A hydrophobic patch of beta strands, flanked by helices carrying charged side chains, is the surface this minibinder covers on cbdbA43, a putative regulatory protein from Dehalococcoides mccartyi. The 64-residue binder lays its own sheet across the patch and pairs its fifth strand with a target strand.

Target sequence: MFIELVHIGFGNILAMNRVIAISPPSSAPIKRIIQESRTKGFLIDMTNGRKTKAVIFTDSGHIVLAALAPETITGRLSISRGGAVKPELVDDKLEL

Starting binder: GLRIDYEIDGDYFYLYIYDEDTDELLYRFSAERKSSNSRVYSYTLYDYQEDKYYDGGEIYVIVR

The two are predicted to dock like this:
Amino acid sequence: MFIELVHIGFGNILAMNRVIAISPPSSAPIKRIIQESRTKGFLIDMTNGRKTKAVIFTDSGHIVLAALAPETITGRLSISRGGAVKPELVDDKLEL
Amino acid sequence: GLRIDYEIDGDYFYLYIYDEDTDELLYRFSAERKSSNSRVYSYTLYDYQEDKYYDGGEIYVIVR
């Protein structure tokens, strides 16, 4: 079974199978969505206090915040889909 | 909480964000793929509570 796991910083791993889409937090409506998900208890903040660069929409209704840009996250997914998953690709010493 | 649904129609992508408790539609993203074989879409967003559109965003579509 192939599982699409992507490191999103600070030792966090995201199962991309659960991800619908990713957007930068660059506009007022996106920022309102973030605040509403925080108020409702469905925000998962994975930034470790760093600047939010990606807002991740999931099929569970959670909004995930990451300190990696959307293109970085999708680039890591493309590497996973383009080749076999090897132990060195899941190295626990993640560069952020 | 929130319920997040989507729809894919060729080069168009729609994202729907509902209030799971009231079943009210809160936001709709309507997005068009920017170039062939790209995951990057340009979207407009409709805020149902404010009755307003917002233009000019980019969204990376992950689902197929």

All structures and binding effects here come from computation, and none from experiment. Each step changes the baseline, the best binder so far.

## Step 1: Strand 2 and the tail

What does L15M/V63A do?

Prediction: A slight predicted gain makes this the baseline. Methionine lies against target I20 and F57 as leucine did, and alanine keeps valine's packing and backbone hydrogen bond with target I20. These preserved contacts leave the gain unexplained.

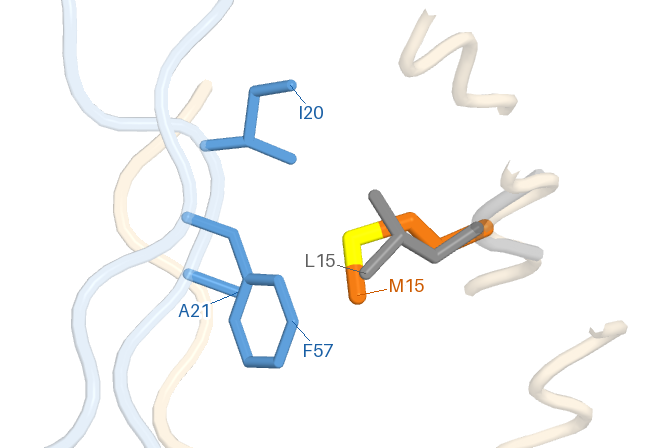
L15M beside target I20, A21 and F57, with the old side chain gray, the new one orange and target residues blue. Only one of the repeated predictions is pictured each time, with dashes for its possible hydrogen bonds; the text follows the consensus of the predictions, so the two can differ.

## Step 2: Strand 5 and the tail

How does G57F/R64Q fare?

Prediction: Predicted binding is about the same, and the baseline stays. Phenylalanine reaches target S26 and S27, where glycine made no steady contact. Glutamine removes a positive charge near target R81 but gives up a salt bridge to target E4, so the effects may cancel.

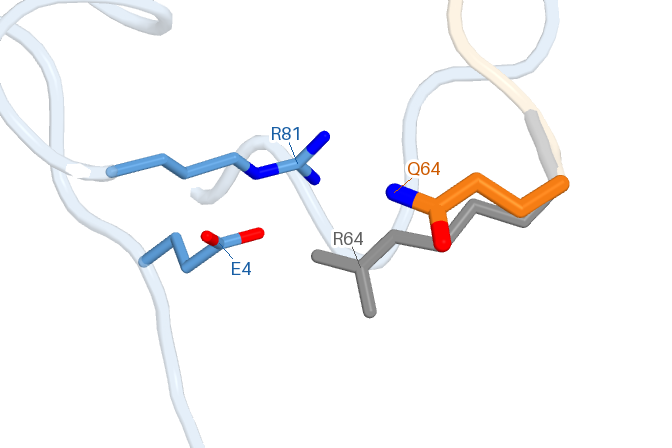
R64Q with target E4 and R81.

## Step 3: Two aromatic rings

What about L2Y/G57F?

Prediction: This is a comparable predicted binder, and neither change is kept. Tyrosine trades leucine's contact with target F42 for target I33, I63 and a hydrogen bond to E36. Phenylalanine again meets target S26 and S27, while binder E58 loses its backbone bond to target S23. New contacts need not add up to a gain.

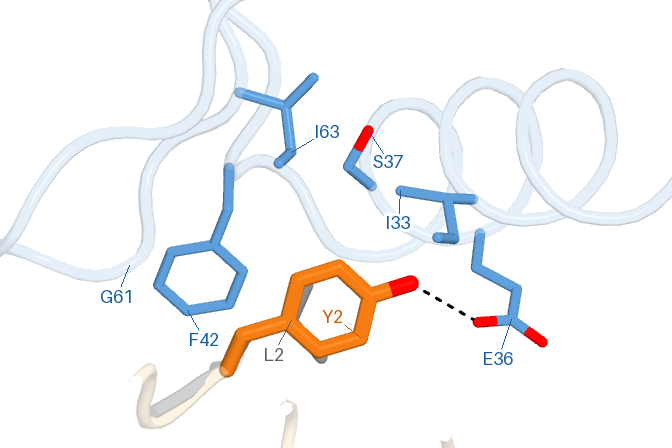
L2Y among target I33, E36, F42 and I63.

## Step 4: Position 15 alone

Does the reversal M15L matter?

Prediction: Predicted binding hardly moves, so methionine stays. Both flexible, nonpolar side chains touch target I20 and F57, suggesting that either suits this patch.

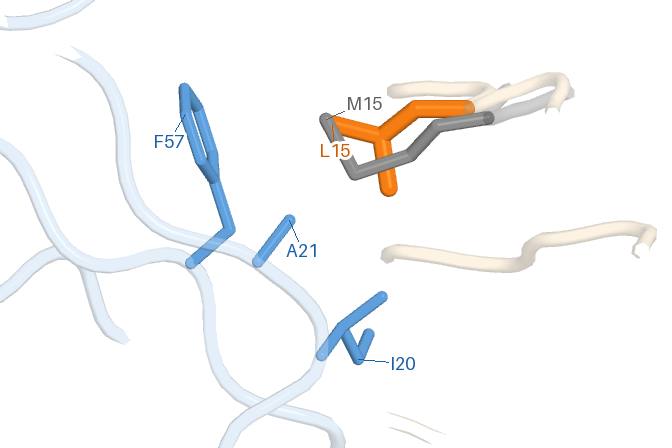
M15L beside target I20, A21 and F57.

## Step 5: Redistributing rings

What follows from I17Y/E50W/Y60S/V61Y?

Prediction: The result is a poorer predicted binder and is dropped. Tryptophan forfeits the salt bridge to target R32. Serine keeps the backbone bond to target I22 but loses tyrosine's packing against target I22, P70, E71 and T74. Binder Y17 gains a hydrogen bond to target S37, while Y61 only grazes the surface. The losses plausibly dominate, though no change is isolated.

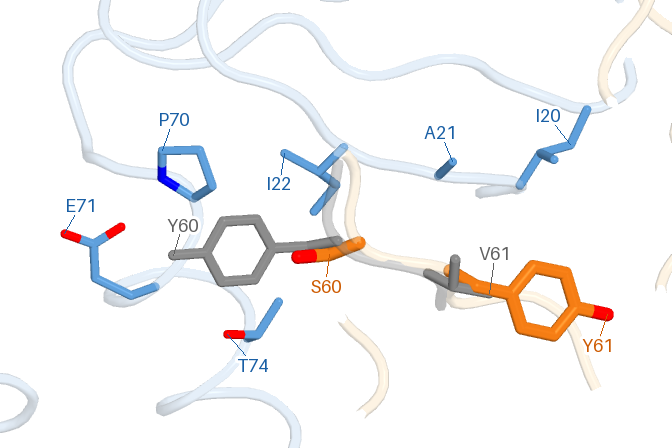
Y60S/V61Y with target I20, I22, P70, E71 and T74.

## Step 6: Strands 4 and 5

Where does Y43W/Y54I/I59H/Y60K lead?

Prediction: To a large predicted loss, so the baseline stands. Previously, binder Y54 covered target P29, I59 met target A21 and S23, and Y60 lay against the helix bearing target T74. Polar replacements may disrupt this pairing strand, but the variant cannot be placed reliably, so its contacts are unknown.

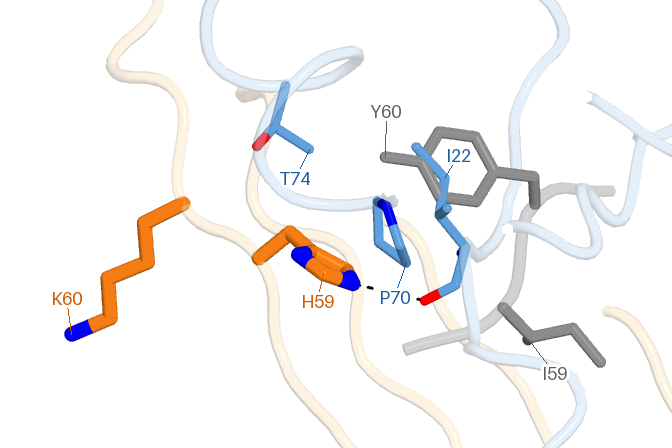
Y60K/I59H near target I22, P70 and T74, with the old binder laid onto the new pose.

## Step 7: The N-terminus and strand 4

How does G1W/L2H/I4V/D47W compare?

Prediction: It is a poorer predicted binder and is set aside. Binder W1 finds contacts around target F42, and H2 bonds to target E36. However, the shorter V4 no longer reaches target F57 or G61, and W47 replaces a salt bridge to target R32 with packing. Either sacrifice could contribute.

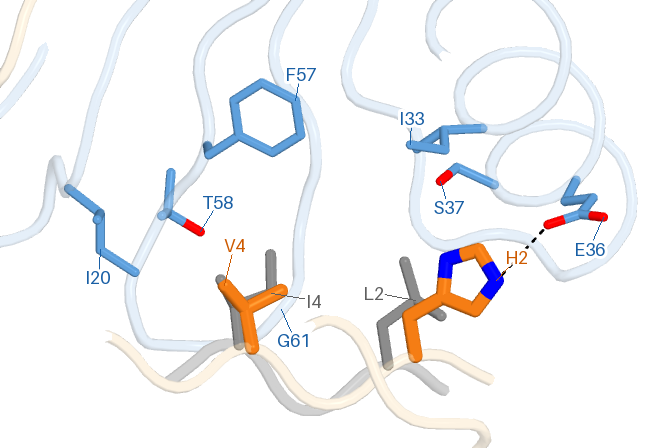
I4V/L2H with target I20, E36, F57 and G61.

## Step 8: Both ends

What happens with L2Y/E7S/A63V/R64Q?

Prediction: This slightly better predicted binder becomes the baseline. Tyrosine retains leucine's contacts with target F42 and G61, adding I33, I63 and a hydrogen bond to E36. Glutamine drops the charge interactions with target E4 and R81, valine preserves alanine's contacts, and position 7 has no steady partner. The credit belongs to the combination.

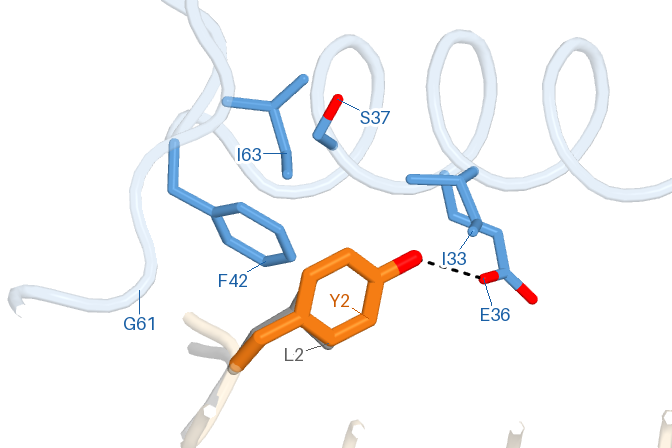
L2Y with target I33, E36, F42, G61 and I63.

## Step 9: A smaller side chain

What does trimming the binder with L45A do?

Prediction: It brings a predicted gain and is carried forward. Alanine still touches target P29. Elsewhere, binder Y43 gains a hydrogen bond to target S27, and Y2 a backbone bond to target G61. Less bulk against the rigid proline may let the sheet settle more favorably.

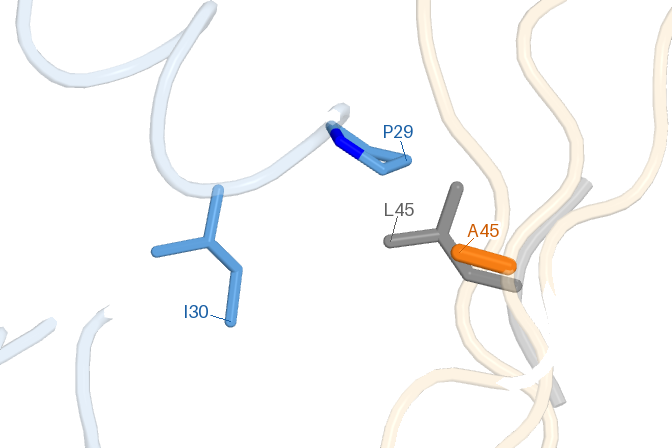
L45A beside target P29 and I30.

## Step 10: A charge on strand 3

How is F29E received?

Prediction: A predicted loss leaves the baseline in place. Phenylalanine rested on target I30 and I33, which glutamate scarcely reaches. The likely cost is lost hydrophobic packing, together with a charge beside isoleucines that cannot replace the water around it.

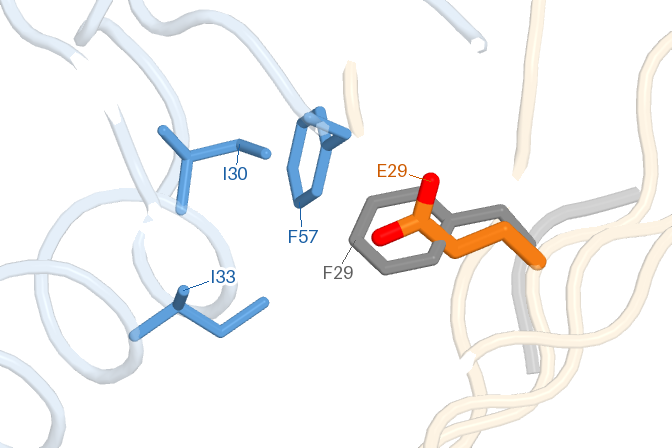
F29E with target I30, I33 and F57.

## Step 11: An unbranched side chain

Does I4M make a difference?

Prediction: The designs are about level in predicted binding, and isoleucine stays. Methionine reaches the same target I20, F57 and G61, suggesting that nonpolar reach matters more here than branching.

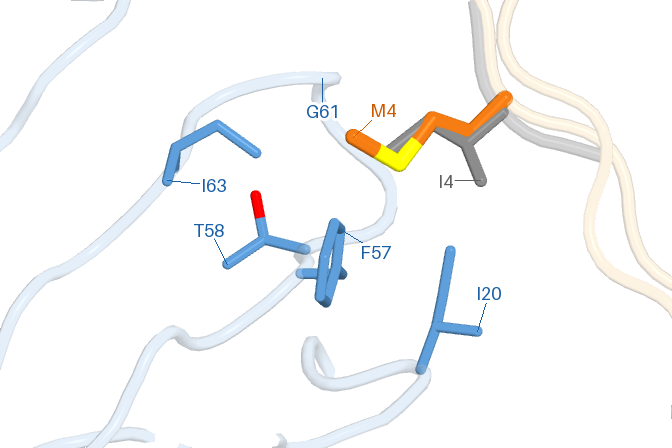
I4M against target I20, F57 and G61.

## Step 12: Loops and strands

What comes of E20F/Y43V/E50D/G56T?

Prediction: A poorer predicted binder emerges and is discarded. Position 20 loses contact with target F42, and valine cannot supply tyrosine's hydrogen bond to target S27. Threonine touches target S27 and P29 but lacks glycine's backbone bond to S26. Aspartate keeps the salt bridge to target R32. Disturbed bonding along the target's serine loop is one possible cause.

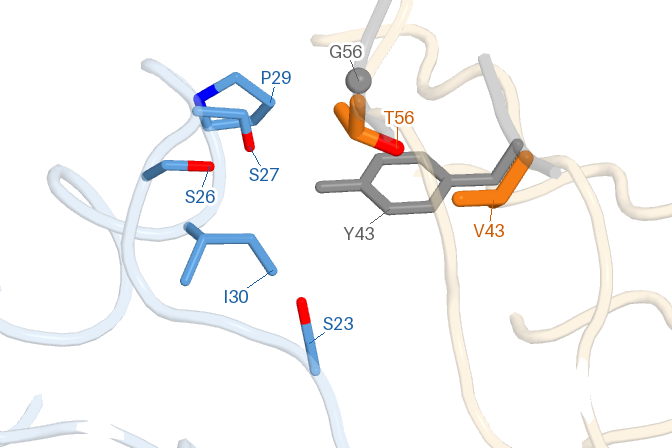
G56T/Y43V with target S23, S26, S27 and P29.

## Step 13: Strands 2 and 3

And M15L/Y27H?

Prediction: There is no clear predicted change, and the baseline remains. Histidine keeps tyrosine's contact with target I33 and hydrogen bond to E36, though it leaves target P29. Leucine, like methionine, meets target F57. The smaller ring seems to preserve enough.

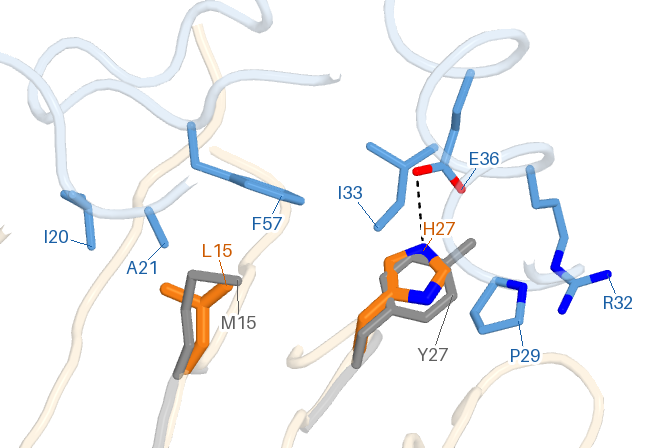
Y27H/M15L with target P29, I33, E36 and F57.

## Step 14: Position 60 alone

What is the effect of Y60I?

Prediction: It gives a similar predicted binder, so tyrosine stays. Isoleucine loses the hydrogen bond to target E71 but retains the backbone bond to target I22 and packing on P70 and T74. Serine in step 5 lacked that packing, hinting that bulk matters more than the hydroxyl.

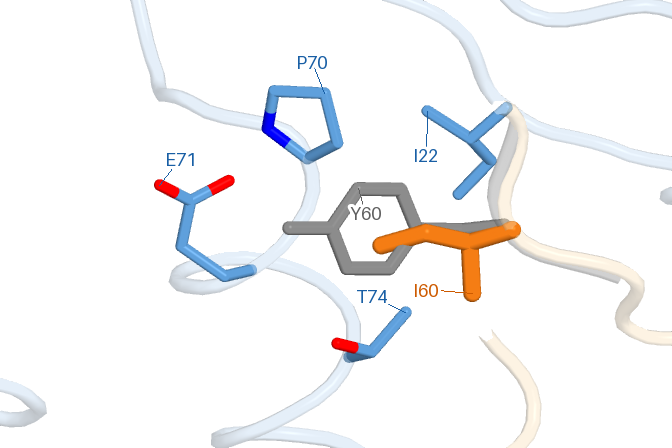
Y60I with target I22, P70, E71 and T74.

## Step 15: A shorter acid

How does E50D behave alone?

Prediction: Predicted binding is essentially unchanged, and glutamate is retained. Either acid pairs with target R32, so the loss in step 12 probably involves the other changes.

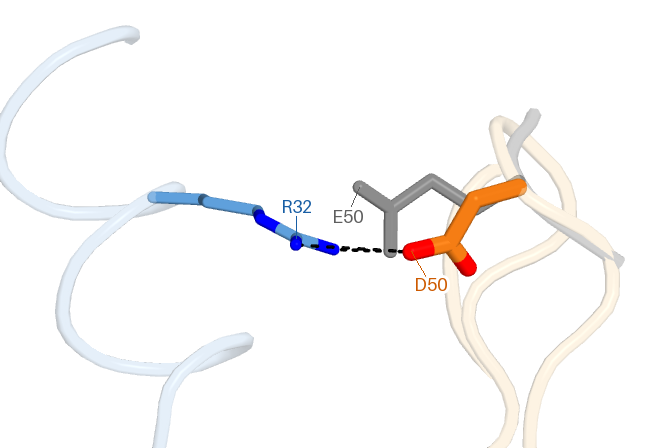
E50D beside target R32.

## Step 16: Across the chain

What does D5E/M15L/Y43K/V63A bring?

Prediction: Neither a predicted gain nor a loss, so the baseline holds. Lysine bonds to target S23 where tyrosine bonded to S27, perhaps a fair exchange. Positions 15 and 63 keep their contacts, and position 5 still has no steady partner.

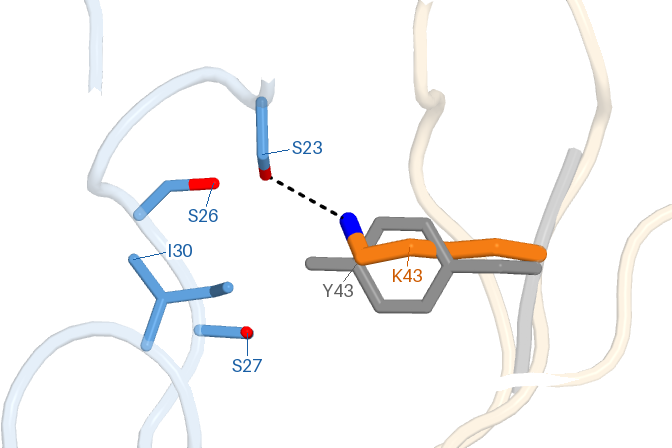
Y43K with target S23, S26, S27 and I30.

## What the target wants

The best design comes from step 9. It carries L2Y/E7S/L15M/L45A/R64Q and is a far better predicted binder than the start, with a confidently modelled interface.

Final binder: GYRIDYSIDGDYFYMYIYDEDTDELLYRFSAERKSSNSRVYSYTAYDYQEDKYYDGGEIYVIVQ

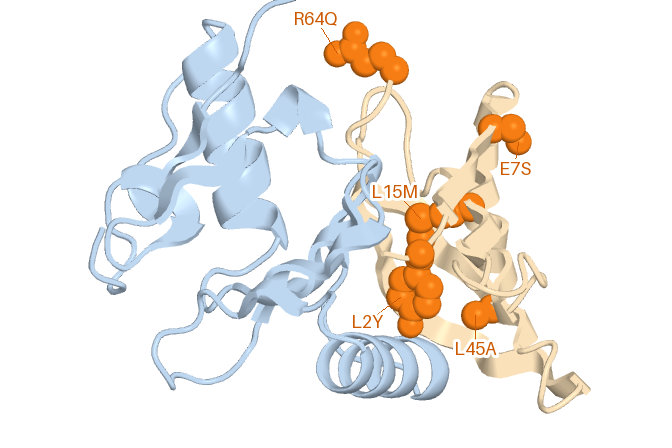
The final complex, with the target pale blue, the binder pale orange and side chains that differ from the start as orange spheres.

The predictions favor a nonpolar center: isoleucine or methionine at binder position 4 and leucine or methionine at 15 against target F57, with phenylalanine at 29 against target I30 and I33. At position 45, facing target P29, small alanine is preferred to leucine, the only gain traced to a single change.

Along the edge, binder positions 60, 62 and 63 make backbone bonds to target I22 and I20, and either tyrosine or isoleucine at 60 covers the neighboring helix. Around the rim, the favored designs offer acids at 47 and 50 to target R32, hydrogen-bonding rings at 2 and 27 to target E36, and a hydrogen-bond donor at 43 to the target's serines.

The predictions argue against glutamate at 29. Less certainly, because these changes came in groups, they also discourage removing the acids facing target R32, shrinking positions 4, 43 or 60 until their contacts vanish, and placing histidine and lysine at 59 and 60 on the pairing strand.